Improving a nanobody against a Stress-response A/B barrel domain-containing protein, one step at a time

The target is a Stress-response A/B barrel domain-containing protein from Acidobacteriota, and the binder is a nanobody.

Target sequence, numbered sequentially from its first residue: MIVHVVLFRPRPDVSDAEREGLLESMRVAAREVPSVRGFRIGAHLDPPPTYVLGGFPSFPWIALLEFDDTAGLQAYLTHPLHRDLGTRFNATAEAALIYDYEIAEAMK

Starting nanobody sequence, also numbered sequentially: QVQLQESGGGLVQAGGSLRLSCAASGSTVTLNNAGWYRQAPGKEREFVAGIFGGGDTLYADSVKGRFTISRDNDTVYLQMNSLKPEDTAVYYCAALEFGYGGGYRMLRYWGQGTQVTVSS

The two are predicted to dock like this:
């Protein structure tokens, strides 16, 4: 399983219309691109005081997309709906970090 | 570091035109993902127009058909036609810088802004 991880911070002055347009583009891409097996978006939680480290950037949002394999991820990244999402993301985001992970199955 | 310099602002009568320019300087910066944003007095900054990767463009509904974003070498332009008093704002250029390491880093950089004033 491949997980595409997007940590992002929208511009501080993003309008409600811009935010909703981005979220809808994410939902459309996740629903309509055949290779997407899962999609989650989450809000950052403040860490407990014992984990607070100074000088590191924080991101208020995370998006997680799941794929069976790297071919599925590549099909998503090249899909027209991902390009439309990317255009809106690039207009909306102030900062982002993007990582791809291969996830080993944990013992059940 | 990315440095963005806007020019072309000024005073114009309603129905007139202005062309804004944004030039980038920095060791590895290109304006492949750049745009224009504006802030009117007492309002939040809003997206106006963007030009991205393969030349894809996006416009705010309020400027569609009147404004055109374009890119030529290391300069991004905003052609503003049929200007209205509600277009009065400080216009900011912004660009995305990408860094590589264990993943992709994206960071937006802002210019200082240029004043556009549209008189009735």
């Amino acid at each position: 399983m491949i997980v595409h991880v997007v940590l992002f911070r929208p511009r501080p002055d993003v309008s409600d219309a811009e935010r909703e347009g981005l979220l809808e583009s994410m939902r459309v891409a996740a629903r309509e691109v055949p290779s997407v097996r899962g999609f989650r978006i989450g809000a950052h939680l403040d860490p407990p005081p014992t984990y607070v480290l100074g000088g590191f950037p924080s991101f208020p949002w995370i998006a997680l997309l799941e794929f069976d394999d790297t071919a599925g991820l590549q099909a998503y990244l090249t899909h027209p709906l991902h390009r439309d999402l990317g255009t809106r993301f690039n207009a909306t985001a102030e900062a982002a970090l993007i990582y791809d992970y291969e996830i080993a199955e944990a013992m059940k | 570091q990315v440095q963005l310099q806007e020019s072309g602002g000024g005073l114009v009568q309603a129905g007139g035109s202005l062309r804004l320019s944004c030039a980038a300087s920095g060791s590895t910066v290109t304006l492949n993902n750049a745009g224009w944003y504006r802030q009117a007095p007492g309002k939040e900054r809003e997206f106006v127009a963007g030009i991205f990767g393969g030349g894809d463009t996006l416009y705010a509904d309020s400027v569609k058909g009147r404004f055109t974003i374009s890119r030529d070498n290391d300069t991004v332009y905003l052609q503003m036609n049929s200007l209205k008093p509600e277009d009065t704002a400080v216009y900011y250029c912004a660009a995305l810088e990408f860094g590589y390491g264990g993943g992709y880093r994206m960071l937006r950089y802002w210019g200082q802004g240029t004043q556009v004033t549209v008189s009735s």

No laboratory measurements stand behind what follows: the structures and the effects on binding are all computational predictions.

The first mutation was R108H, in the binder's third CDR loop (CDR3). In the starting design, the side chain of R108 hydrogen-bonded to the backbone of the target's N90 and A93 and packed against the target's R11 and E94, while its own backbone paired with that of E94. The nearby R11 carries the same positive charge, a mild drawback. R108H was expected to reduce affinity greatly, so the starting design remained the parent. The variant could not be placed with confidence, and its new contacts are therefore unknown. A likely reason is that histidine is shorter than arginine and mostly uncharged, so it is a poor stand-in beside the acidic E94.

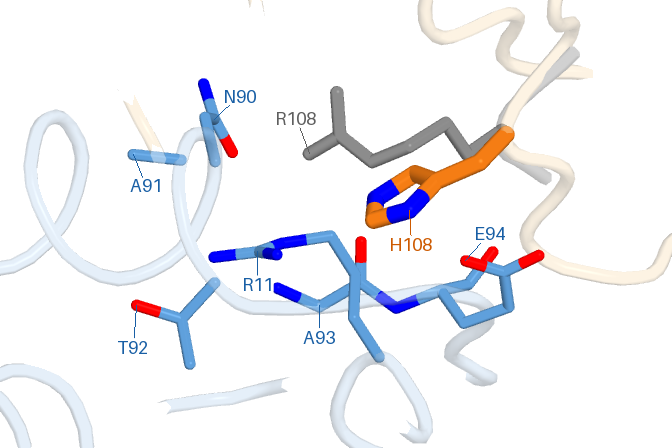
R108H laid onto the parent's pose, with the old side chain in gray, the new one in orange and target residues including R11, N90, A93 and E94 in blue. Each close-up shows one of several predicted models, with close polar atoms joined by dashes; the text goes by what most predictions agree on, which may be fewer bonds.

The second step was F52L, in CDR2. F52 lay against the target's T87, N90 and A91, a stretch of helix. The mutant was predicted to be a far weaker binder, and the parent was kept. No reliable placement came out of the model, so the contacts of L52 cannot be described. Leucine is greasy too, but it is smaller than phenylalanine and has no flat ring, which probably left this helix less well covered.

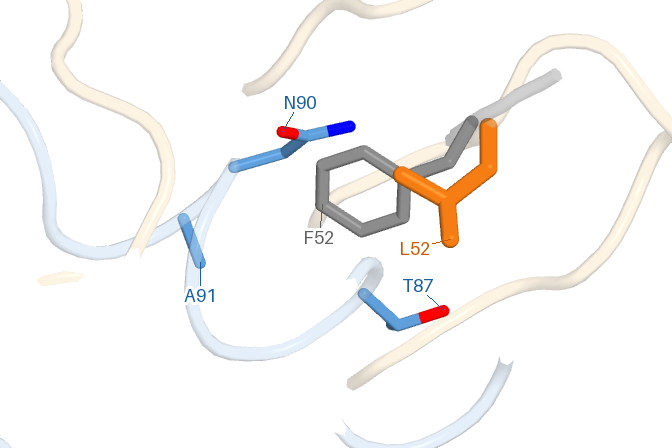
F52L laid onto the parent's pose, near target residues T87, N90 and A91.

Next came Y104F, in CDR3. Y104 packed on the target's I98, and its backbone hydrogen-bonded with the backbone of that same strand residue. The mutation removes only a hydroxyl group. Even so, it was expected to hurt binding badly, and it was not carried forward. The modelled complex was too uncertain to show what F104 touched. The parent's contacts do not explain so large a loss, since none of them was assigned to the hydroxyl.

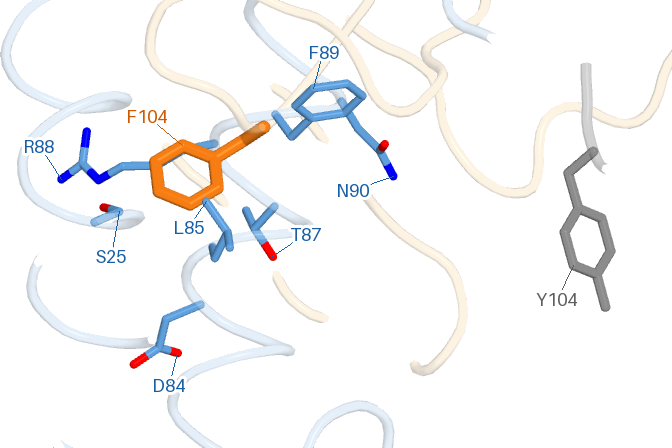
Y104F laid onto the parent's pose, with nearby target residues including T87, R88, F89 and N90.

The fourth step returned to position 52 with F52Y, which keeps the aromatic ring and adds a hydroxyl. The old residue was the same F52, resting on T87, N90 and A91 of the target. This mutation was expected to enhance affinity, and the F52Y design became the new parent. Y52 packed on the same three target residues. Around it, the binder's D56 gained a hydrogen bond to the target's T87, and the binder's F47 moved its packing from the target's A91 to E18. Tyrosine may suit the spot because it pairs a ring with some polarity, and both T87 and N90 are polar.

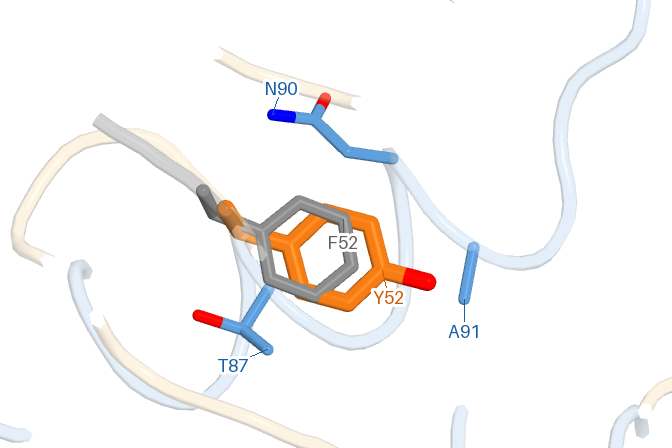
F52Y against target residues T87, N90 and A91.

Two mutations were then made together, Y52L and F98V. Y52 was the residue just described; F98, in CDR3, only grazed the target's N90. The pair was predicted to bind far more weakly, and the parent stood. Neither new residue could be located with confidence at the interface. The loss cannot be divided with certainty, but leucine had already fared badly at position 52, so losing the aromatic ring is a reasonable suspect. What F98V contributed is unknown.

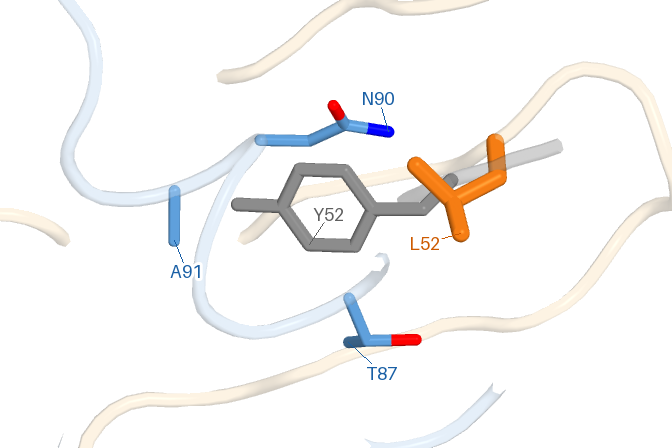
Y52L, with target residues T87, N90 and A91.

Position 98 was then tested alone, with F98R. The parent's F98 made only slight contact with the target's N90, so the swap put a long, charged side chain where an aromatic one had been. The variant was expected to be a much weaker binder, and it was dropped. Its pose was not dependable. So slight a contact does not account for so large a loss; F98 may matter more to the loop itself than to the target, though nothing here shows that directly.

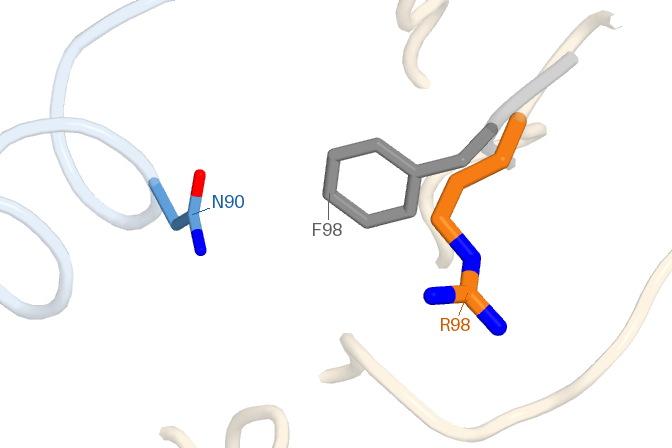
F98R, with target residue N90.

The next mutation was G54N, in CDR2. G54 has no side chain, but its backbone hydrogen-bonded to the target's R83. The change was expected to reduce affinity, plainly though not drastically, and the parent was retained. N54 made only glancing contact with the target's R83 and T87. Several neighbors also lost contacts: F47 with E18, D56 its hydrogen bond to T87, and L58 its packing on T87. Asparagine is polar but uncharged, so it offers the positively charged R83 no opposite charge to make up for what was lost.

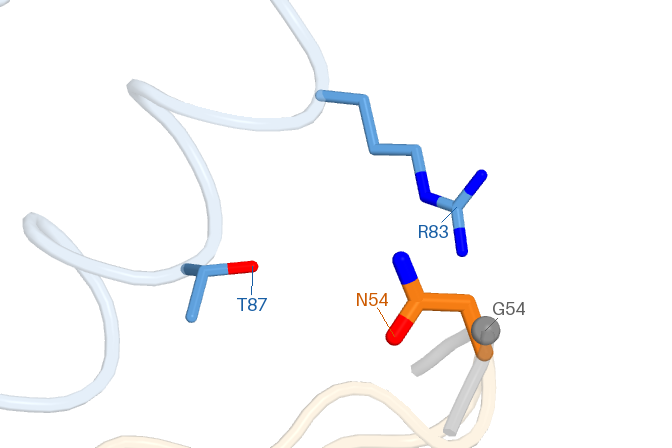
G54N, with target residues R83 and T87.

Step eight combined T28S, in CDR1, with Y104T, in CDR3. T28 had no lasting contact with the target, while Y104 held its backbone-to-backbone hydrogen bond with the target's I98. Together they were predicted to give a stronger binder, and the double mutant became the parent. S28 still made no steady contact, and T104 kept the backbone bond to I98. The hydrogen bond from the binder's D56 to the target's T87 disappeared. The contacts offer no clear source for the gain, and the two mutations were not separated, so neither can be given the credit.

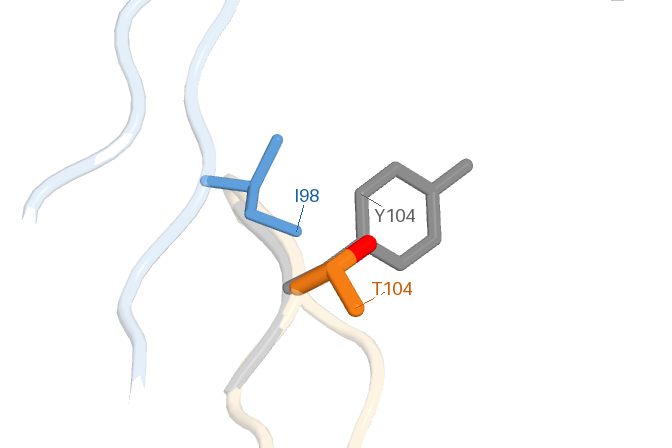
Y104T beside target residue I98.

Then came Y52F with L58A, both in CDR2. Y52 packed on T87, N90 and A91 of the target, and L58 packed on T87. This pair was expected to hurt binding severely, and the parent did not change. F52 now packed only on A91, and A58 had no steady contact. Farther off, the salt bridge between the binder's R45 and the target's D13 was lost. Alanine is much smaller than leucine, which fits the lost contact with T87, but the step does not show how much of the damage belongs to each mutation.

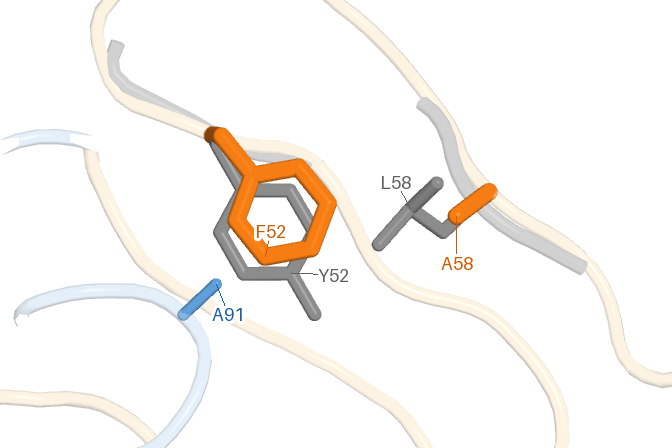
Y52F and L58A, with the old binder laid onto the new pose, near target residue A91.

The tenth step was L107K, in CDR3. L107 sat at the edge of the interface, lightly touching the target's E94 and A95. The predicted affinity was essentially unchanged, and the mutation was not kept. K107 touched the same two residues just as lightly. Lysine's positive charge might have been expected to favor the acidic E94, but no salt bridge formed in the model, which fits the flat result.

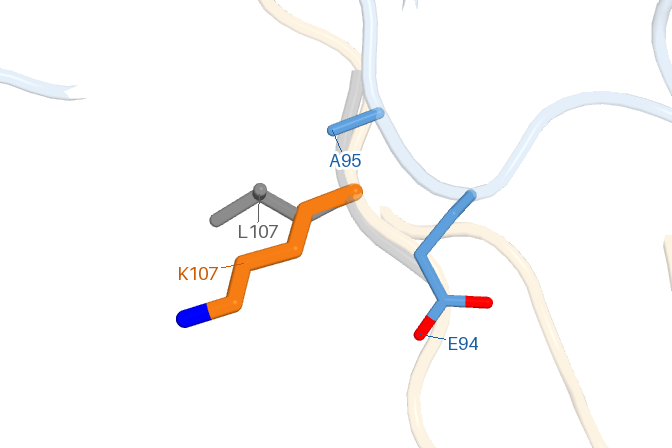
L107K, with target residues E94 and A95.

Y52I and T104D were tried next as a pair. Y52 covered T87, N90 and A91 on the target's helix, and T104 held the backbone bond with I98 on its strand. The double mutant was expected to be a far weaker binder, so the parent was left as it was. No trustworthy pose was available for either new residue. Isoleucine, like leucine, lacks a ring, and aspartate brings a negative charge to a spot facing a greasy isoleucine. Either change could have done harm, and the step does not tell them apart.

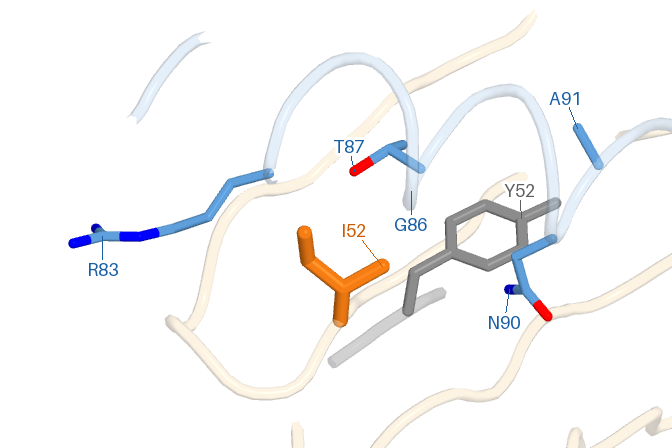
Y52I, with target residues including T87, N90 and A91.

The following pair was T104I and R108F, both in CDR3. T104 still had its backbone bond with I98, and R108 still reached the backbone of N90 and A93 while packing on R11 and E94. Predicted binding fell sharply, and neither mutation was adopted. The model gave no clear placement. Phenylalanine has neither the charge nor the hydrogen-bonding groups of arginine, so R108F is a plausible cause, but this pair alone does not prove it.

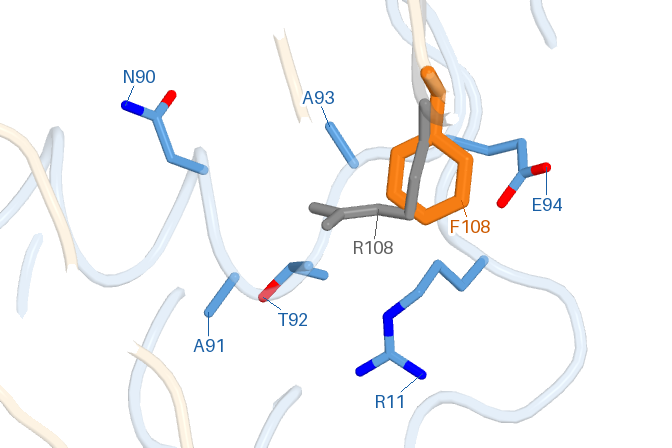
R108F laid onto the parent's pose, with target residues including R11, N90, A93 and E94.

N33L came next, in CDR1. N33 both packed on the target's N90 and hydrogen-bonded to it. The mutation was expected to reduce affinity greatly, and the parent was kept. L33 still packed on N90, but the hydrogen bond was gone. Leucine's side chain cannot hydrogen-bond, so it probably suits the polar N90 poorly.

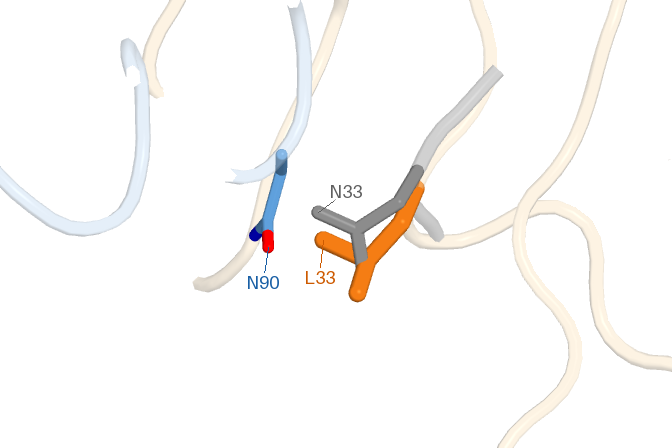
N33L, with target residue N90.

L96S and R105V were then introduced together in CDR3. L96 packed on the target's N90, and R105 packed on L97. The double mutant was predicted to be a much weaker binder and was set aside. Its pose was too uncertain to read. Both replacements are smaller than the residues they displaced, so lost packing is a fair guess, with the blame undivided.

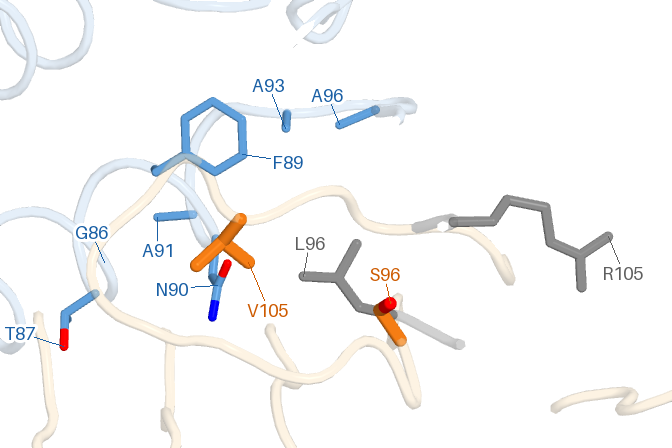
L96S and R105V laid onto the parent's pose, with target residues including N90, F89 and A96.

Position 107 was revisited with L107R. The parent's L107 had its usual light contact with E94 and A95. The outcome was another near tie, and the parent was unchanged. R107 touched the same residues no more firmly. Like lysine, arginine brought a positive charge near E94 without forming a salt bridge.

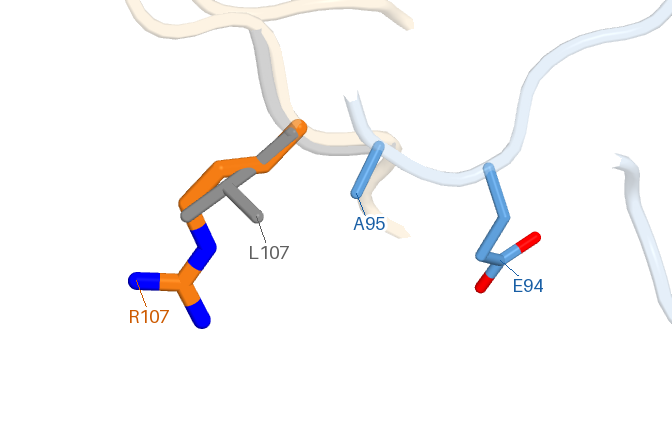
L107R, with target residues E94 and A95.

L96T then tested position 96 alone. L96 packed on the target's N90; threonine is smaller and more polar. This was expected to hurt binding badly, and it was rejected. T96 formed a hydrogen bond to N90 but no longer packed on it. The greasy bulk of leucine seems to be worth more here than the extra bond.

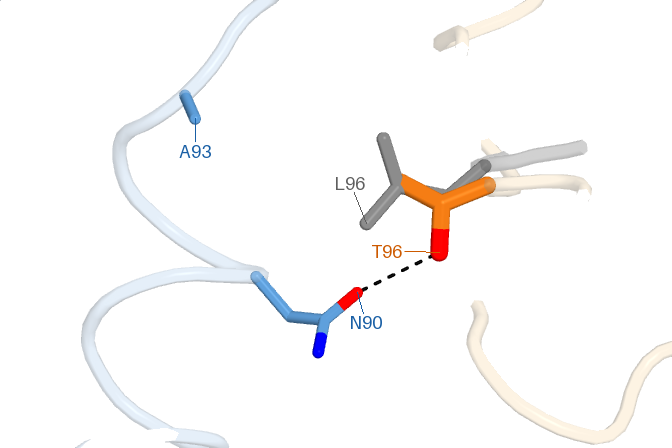
L96T, with target residues N90 and A93.

The next step paired G54E, in CDR2, with L107K, in CDR3. In this parent, G54 had no steady contact with the target, and L107 brushed E94 and A95. The pair was expected to enhance affinity, and both mutations were carried into a new parent. E54 formed a salt bridge with the target's R83, while K107 touched only what L107 had. D56 now packed on R83 as well, F47 on A91 and M106 on A93, although N33 lost its hydrogen bond to N90 and L58 its packing on T87. Because L107K alone had made no real difference in the same parent, the gain most likely comes from G54E, whose negative charge matches the positive R83.

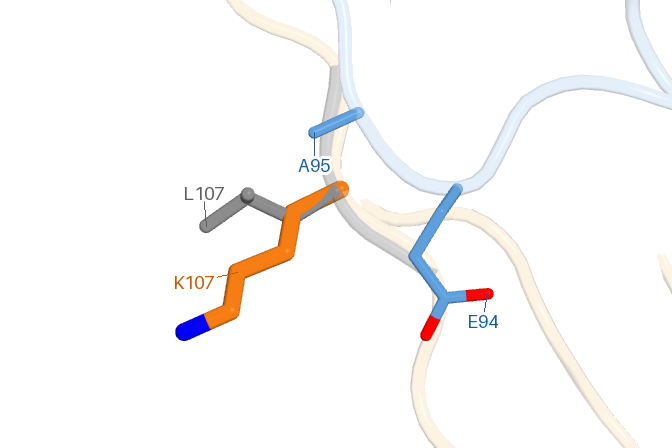
L107K, with target residues E94 and A95.

E97K and T104I followed, both in CDR3. E97 had no steady contact with the target, and T104 packed on I98 while sharing the backbone bond with it. Predicted binding was about the same, so the parent stayed. K97 remained without contact, and I104 kept both interactions with I98. Since the backbone makes the hydrogen bond, a change of side chain need not break it.

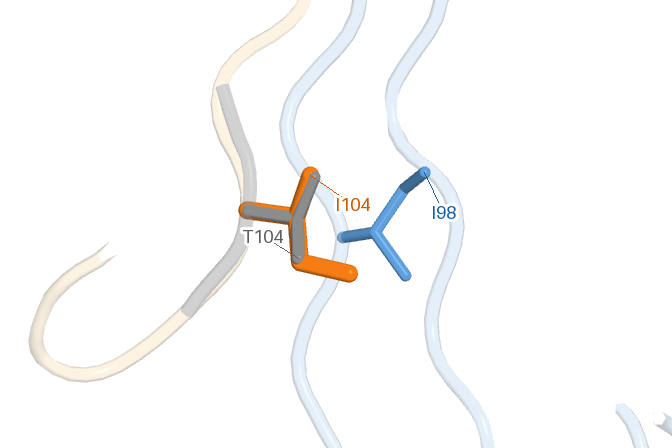
T104I beside target residue I98.

The best design overall was therefore the one made with G54E and L107K, which also carried F52Y, T28S and Y104T. It was predicted to be a far stronger binder than the starting nanobody.

Final nanobody sequence: QVQLQESGGGLVQAGGSLRLSCAASGSSVTLNNAGWYRQAPGKEREFVAGIYGEGDTLYADSVKGRFTISRDNDTVYLQMNSLKPEDTAVYYCAALEFGYGGGTRMKRYWGQGTQVTVSS

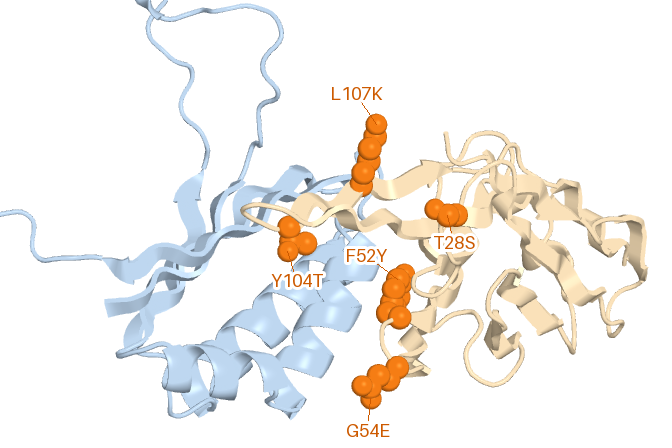
The whole final complex, with the target in pale blue, the binder in pale orange and the side chains that differ from the start as orange spheres.

For this target, the predictions favor a nanobody that covers the helix from R83 to N90 and runs CDR3 along the strand from E94 to I98. Position 52 wants an aromatic side chain, with tyrosine ahead of phenylalanine; leucine did badly alone, and leucine and isoleucine both appeared in failed pairs. Position 54 appears to want a negative charge to meet the target's R83, beside D56, which already forms a salt bridge there; uncharged asparagine was worse.

Position 96 wants leucine's greasy bulk, and position 108 wants arginine, since histidine failed alone and phenylalanine failed in a pair. The other member of that pair, T104I, was later tolerated in a different parent, which adds to the suspicion against phenylalanine. Asparagine is the safer choice at position 33, although its hydrogen bond to N90 was absent from the final model, so that bond cannot be the whole story. F98 is also best left alone, for reasons the contacts do not reveal.

Position 104 is harder to read. Threonine and isoleucine were both compatible with good predicted binding, phenylalanine was not, and aspartate was tried only in a failed pair. Position 107 is permissive: leucine, lysine and arginine came out nearly equal. The main things to avoid are trading the ring at 52 for a branched greasy side chain, shrinking L96, and replacing R108. The parts played by L58 and R105 remain open, because each was changed only alongside another residue.